Designing a minibinder for a HAD hydrolase family protein

An exposed protein strand poses a mixed chemical problem: its backbone offers hydrogen bonds, while its side chains set oily surfaces beside charges that are costly to strip of water. Here a 65-residue minibinder faces such a strand, with a neighboring helix and loops, on a HAD hydrolase family protein from Acidobacteriota. All structures are modelled, so read every effect on binding as a prediction, not a measurement.

Target: MEIQDGLIETAANIKLLALDCDGVLTDGRLYLGRNGEELKVFHVHDGYGIVKWKNAGLLSAVITARESPMVSSRAEELGIDHVVQNAKDKASELLNICRVEGIDASECAYVGDDNADLAAFEVAGLPIAVANAVPEVLAAASLVTSKSGGAGAVREVVEALLASRN

Starting binder: GRRITDEELRRALDAGDFEIVRRSDDRIVAVLENGFFLVYVSASPAADAESIADFLADLRRRLRQ

Predicted structure:
């Protein structure tokens, strides 16, 4: 993912990386049995990326419209600072995290793939679409990854944002 | 569906080329042999043995390089 010159300063000032889960941390497939979710699949490189972001002293969040124990478990293991599940309004949830952390929404990157993410795109300083995002999200994003969700897209975002700070 | 046994889950993970990296009372974390994918699998009493085995076989087919 290349950051064009007009966005370098914005990217260098990002303090919070906010992520959707399904279609961003995963490929968007749901593995549901009769009694609930049976499994989720994550990419190892995205995990390394999130830890690298945290080790740089920066904040991360997951904001998902669904509820899954697998998301809670993955987020805890990666040290994700905010985990919001059952989100009805992703913009309101992002703004709430900003208030708690004392940061401005212009200092947030939001990574999304589907129409529920468009509300968060409206308020985030740096709306980012994964390569597999729906056309409306691709059109609204400031940046688009070359990798798909669940296939290293989040690692790609982290590496680009950290590189812009140097 | 019926509850998956520990032996059935291990067999399904082995057949899918998954290596268990963490285990808790309600969850197993395994990595695919190629090292790129982590699977968080329900180990709760409500888990469906046939669904889990079928999903792991599908993951092996789709995610191997």

Target residues are labelled as such, and all others belong to the binder. Each mutant is made from and compared with the incumbent, the best design so far.

1. Q: Y40 pairs with the backbone of target K40, touches target F42, M70, S73 and R74, and hydrogen-bonds to target E77. The D48 backbone bonds to target E38, which S51 grazes. What do Y40→Q, D48→I and S51→E do together? A: They are expected to reduce affinity greatly. No reliable binding arrangement emerges, and the effects of the three edits cannot be separated.

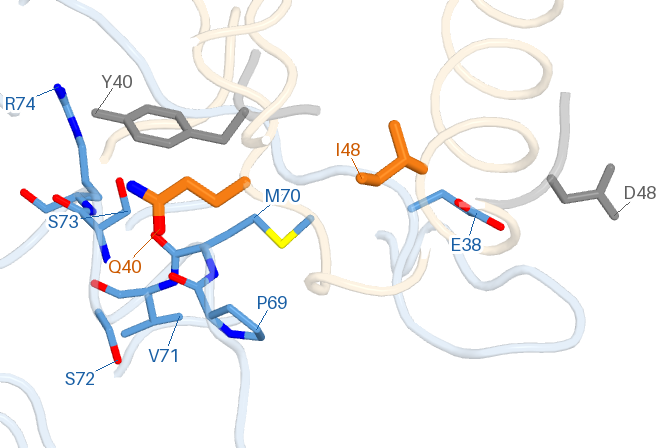
Y40→Q and D48→I are overlaid on the incumbent's pose near target E38, M70 and R74, with old side chains gray, new ones orange and target residues blue. In every panel, a dashed line is a polar contact in that particular model; the text goes by what most predictions agree on, which may be fewer bonds.

2. Q: Loop residue R2 has no lasting target contact. What follows from reversing its charge with R2→E? A: The mutant is predicted to bind far worse. E2 also lacks a partner, and S51 gains a hydrogen bond to target E38, so the contacts do not explain the result.

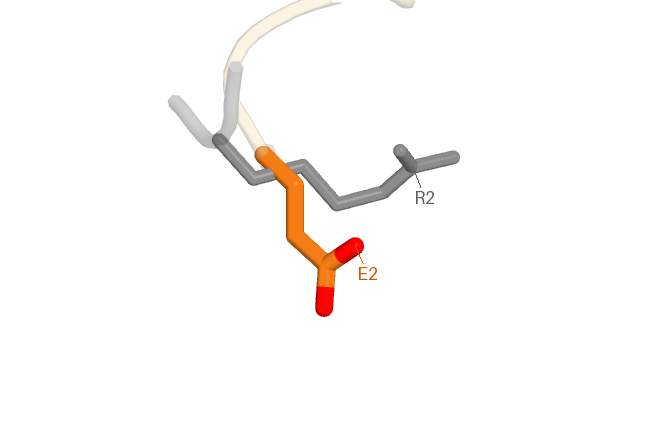
R2→E is shown, with no target residue near enough to draw.

3. Q: F55, in the second helix, rests against target Y31, L32, E38 and L39. How does F55→M fare? A: The modelled interaction gets weaker. Methionine reaches the same residues, but D48 loses its backbone bond to target E38. A flexible chain probably fills this patch less well than a flat ring.

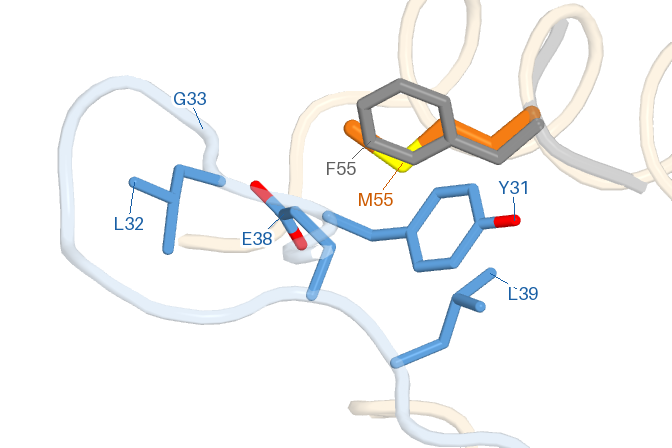
F55→M is shown among target Y31, L32, E38 and L39.

4. Q: What if F55→I puts a branched side chain against that same patch? A: This edit is computed to be strongly unfavorable, leaving no dependable pose. Both replacements are hydrophobic, which suggests that the ring's size and shape matter here.

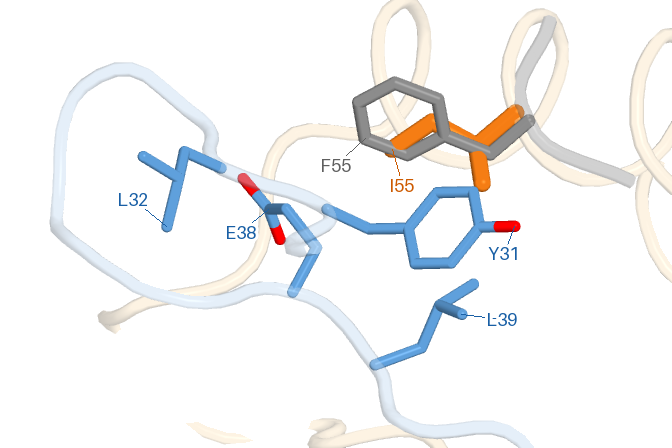
F55→I is shown beside target Y31, L32, E38 and L39.

5. Q: Loop residue G35 grazes target V44. L38, in the third strand, leans on that valine and pairs with the backbone of target F42. What comes of G35→D with L38→I? A: The pair is expected to enhance affinity, and both edits enter the incumbent. Local contacts persist, but the binder shifts: D6 forms a salt bridge with target R29, L9 meets target Y31 and V29 meets target P69, while R22 loses its bridge to target E77. The gain may come from this repositioning.

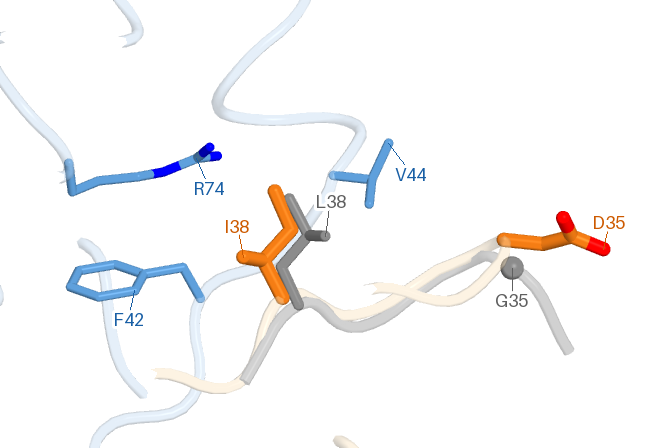
L38→I and G35→D appear with target F42, V44 and R74.

6. Q: R2 now brushes target H43 and A151, and L13 brushes target L39. F36 makes backbone bonds to target H43 and V44 and touches target H45. How do R2→I, L13→R and F36→Y fare? A: Predicted binding is far worse. Y36 keeps those bonds, but I2 and R13 find no steady partners, and a shift removes the new D6, L9 and V29 contacts. That loss may be responsible, though no single edit can be blamed.

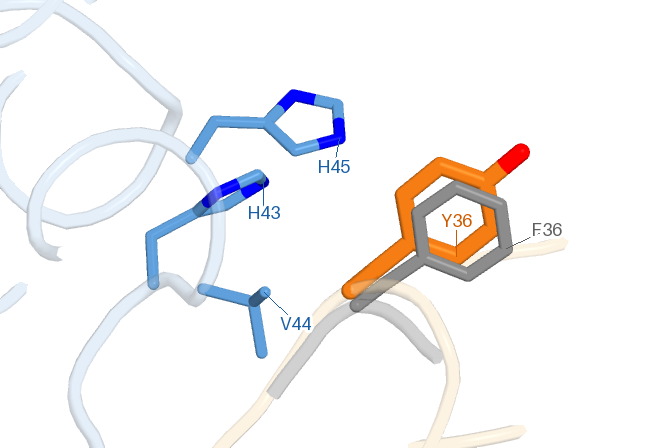
F36→Y is shown beside target H43, V44 and H45.

7. Q: Loop residue R3 forms a salt bridge with target D27 and lies against the like-charged target R29. D35 only skims target V44. What about R3→W with D35→L? A: The modelled interaction gets much weaker, and no convincing complex forms. Trading two charges for oily groups may unsettle the arrangement, but either edit could be the cause.

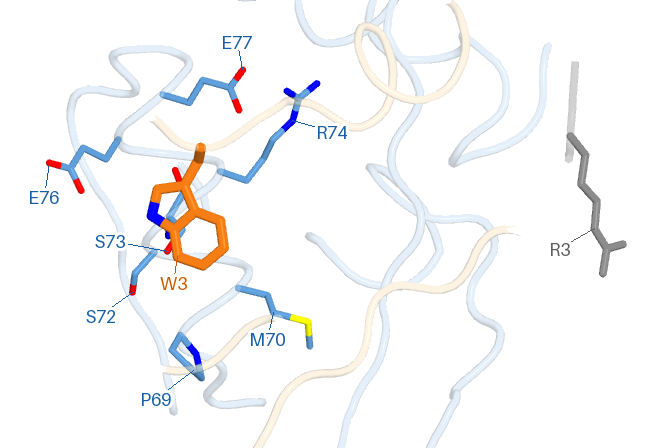
R3→W is overlaid on the incumbent's pose, with target P69, M70, S73, R74 and E77 drawn.

8. Q: R3 touches target D27 and R29, while L9, in the first helix, touches target Y31 and V41. What do R3→L and L9→Y do? A: They are expected to reduce affinity sharply. Neither new residue holds a contact, and the binder moves so that I28 replaces V29 against target P69 and M70. The missing salt bridge or tyrosine's bulk could be responsible.

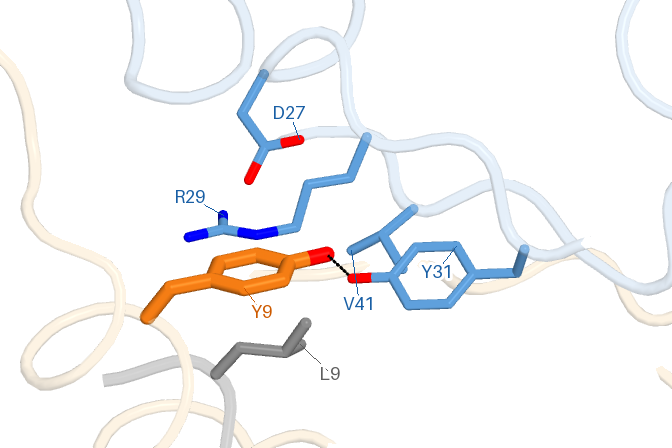
L9→Y appears near target D27, R29, Y31 and V41, with the old binder overlaid on the new pose.

9. Q: F36, I38 and Y40 pair with the backbones of target V44, F42 and K40, respectively. What happens with F36→P, I38→S and Y40→S? A: The combination is computed to be highly unfavorable, with no trustworthy pose. Proline lacks a backbone NH and could disrupt strand pairing, although this mutant does not isolate it.

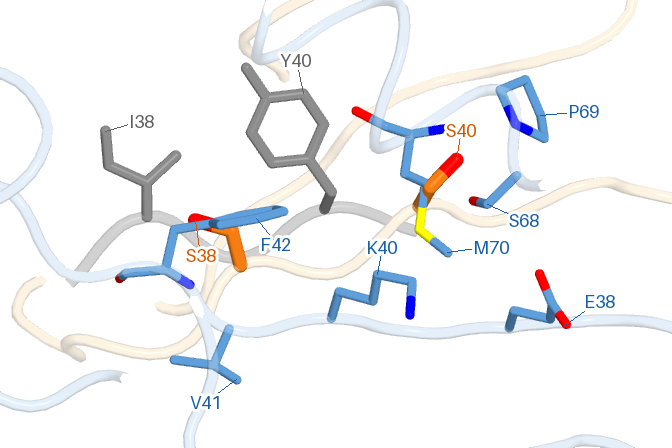
Y40→S and I38→S are overlaid on the incumbent's pose near target K40, F42 and M70.

10. Q: D35 makes only glancing contact with target V44. What does the reversion D35→G do? A: The mutant is predicted to bind far worse. The binder shifts, regaining the R22 salt bridge and losing the D6, L9 and V29 contacts acquired in mutant 5. Since I38 remains, D35 appears to underlie that earlier gain, perhaps by restricting a loop that glycine leaves flexible.

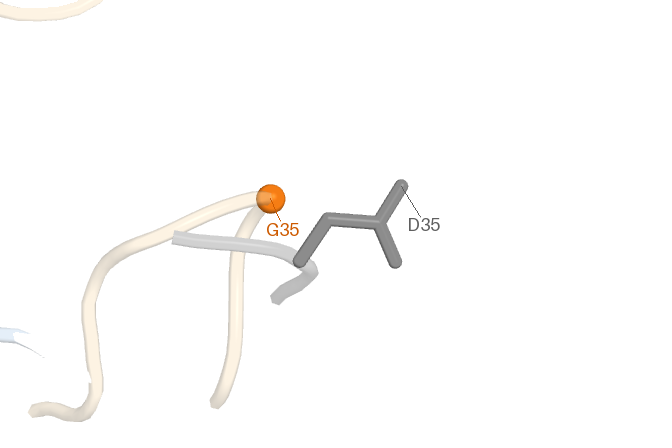
D35→G is shown, with no target residue within drawing range.

11. Q: I38 pairs with the backbone of target F42 and rests on target V44. How does I38→S fare alone? A: The modelled interaction gets stronger, and S38 joins the incumbent. Serine keeps the backbone pairing and hydrogen-bonds to target R74, which also gains a salt bridge from E33. A small hydroxyl side chain probably gives the arginine both room and a partner.

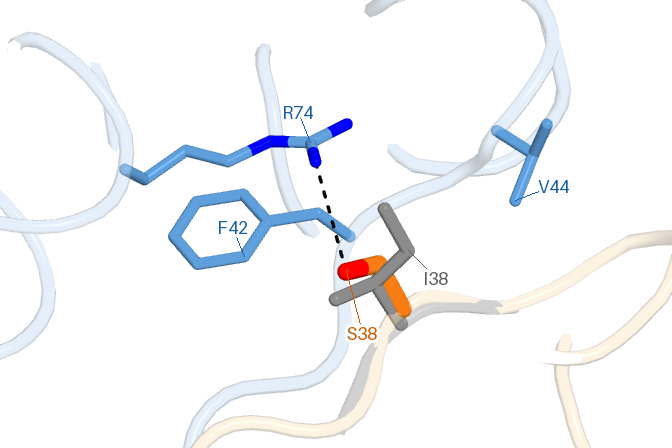
I38→S is shown with target F42, V44 and R74.

12. Q: V21, in the first strand, lightly contacts target S73 and E77, and loop residue R27 lies against target P69. What follows from V21→Y with R27→A? A: Expected affinity falls steeply. Y21 has no stable contact, A27 scarcely reaches target P69, and a shift draws R3 off target D27 and R29. The long arginine may help seat the binder, but its role cannot be separated from that of V21.

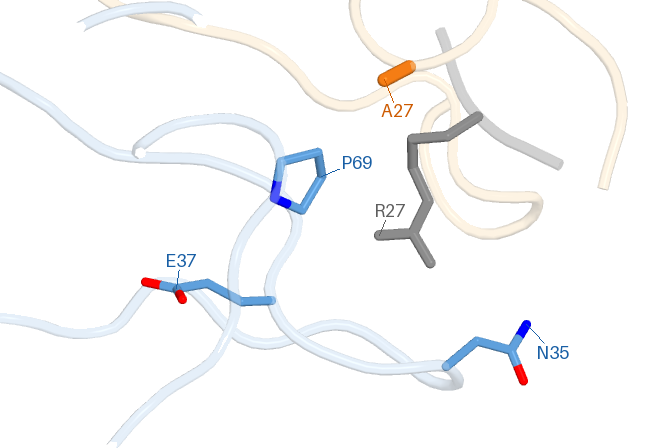
R27→A is shown near target N35, E37 and P69.

13. Q: V21 skims target S73 and E77, D26 has no steady partner, and F37 covers target V41 and H43. What do V21→A, D26→G and F37→L do? A: Together they are computed to be very unfavorable. No credible pose remains, so contacts cannot identify the cause. Alanine and glycine might loosen the binder's own fold.

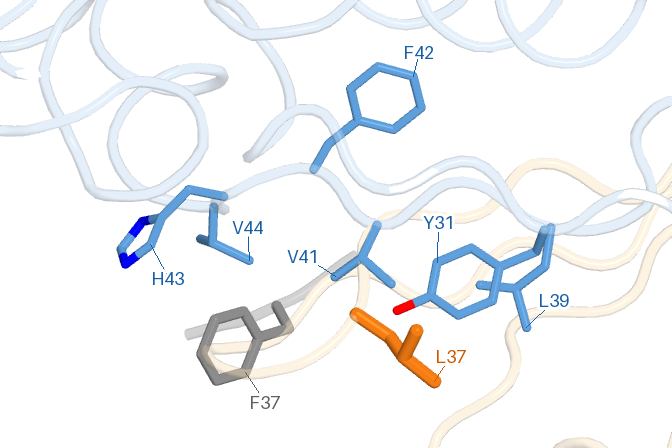
F37→L is overlaid on the incumbent's pose near target V41, F42 and H43.

14. Q: E33, in the second strand, touches target V44 and bridges to target R74. F37 covers target V41 and H43, and Y40 reaches target F42, M70, S73, R74 and E77. What about E33→Q, F37→L and Y40→S? A: This mutant is predicted to bind better and becomes the incumbent. Q33 keeps target V44 without the salt bridge, L37 keeps target V41, and S40 retains its backbone pairing and contact with target F42 and M70. Elsewhere, G1 bonds to target S148, I4 meets target H43 and L9 meets target V41. Smaller strand residues may let the N-terminal region settle differently, though no edit earns sole credit. Evidently F37→L and Y40→S are tolerated in this setting.

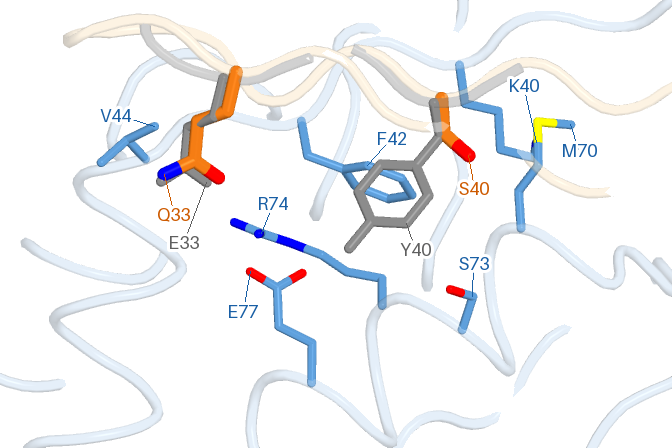
Y40→S and E33→Q appear with target K40, F42, V44, M70 and R74.

15. Q: R2 grazes target A151, F36 makes backbone bonds to target H43 and V44, and L59, in the second helix, sits against target Y31 and L39. How do R2→Y, F36→M and L59→K fare? A: The modelled interaction gets far weaker, and the binder's placement becomes uncertain. Lysine's charge on an oily patch is a plausible cause, though the other edits may contribute.

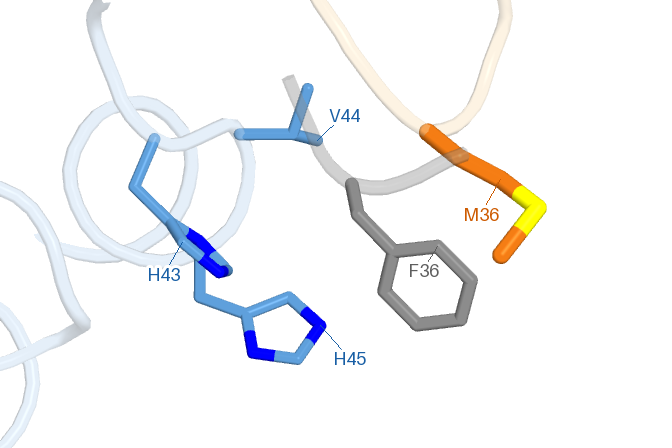
F36→M is overlaid on the incumbent's pose beside target H43, V44 and H45.

16. Q: I52, in the second helix, now has no lasting target contact. What does I52→V do? A: Predicted affinity is essentially unchanged, and the incumbent keeps I52. Valine brushes target E37, and F55 gains contact with target Y31. Losing one carbon probably matters little at the interface's rim.

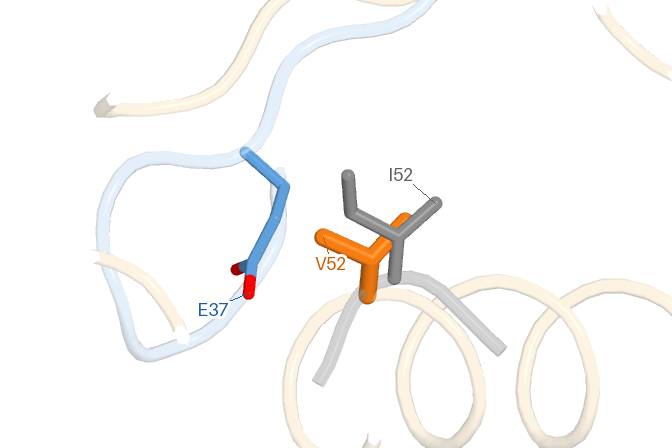
I52→V is shown near target E37.

17. Q: In the third strand, L37 rests on target V41 and A43 just reaches target E37. What comes of L37→A with A43→E? A: The pair is expected to reduce affinity greatly, and no reliable complex results. Alanine may leave the valine uncovered, or glutamate may repel target E37; neither edit is tested alone.

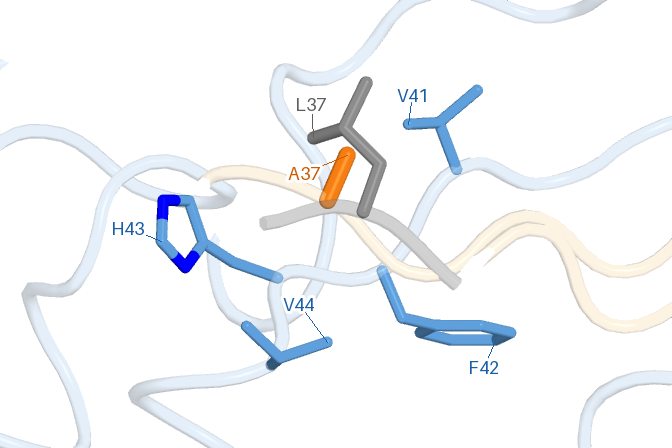
L37→A is shown with target V41, F42, H43 and V44.

The best design overall is mutant 14, predicted to bind far better than the start. It carries E33→Q, G35→D, F37→L, L38→S and Y40→S.

Final binder: GRRITDEELRRALDAGDFEIVRRSDDRIVAVLQNDFLSVSVSASPAADAESIADFLADLRRRLRQ

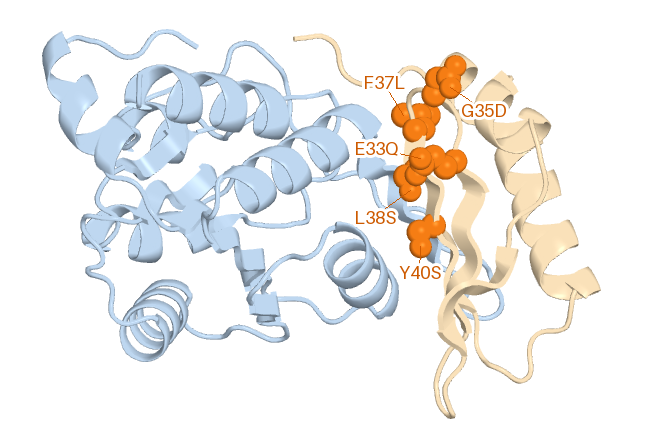
The final complex shows the target in pale blue and the binder in pale orange, with side chains that differ from the start as orange spheres.

The predictions favor a binder that pairs with the target's exposed strand, using the backbones of positions 36, 38, 40 and 42 against target V44, F42, K40 and E38. Small side chains can serve here: serine at 38 reaches target R74, and serine at 40 suffices alongside Q33 and L37. Aspartate is favored over glycine at 35, apparently for its influence on the pose.

Around this pairing, the models favor hydrophobic side chains at 9, 37, 39, 55 and 59 over target Y31, L32, L39 and V41, with phenylalanine preferred at 55. V29 covers target P69 and M70, and D6 supplies a negative charge for target R29. The predictions argue directly against methionine or isoleucine at 55, glycine at 35 and, in the starting design, glutamate at 2. More tentatively, because these edits come in groups, they discourage proline at 36, alanine at 37, lysine at 59, and removing the arginines at 3 and 27.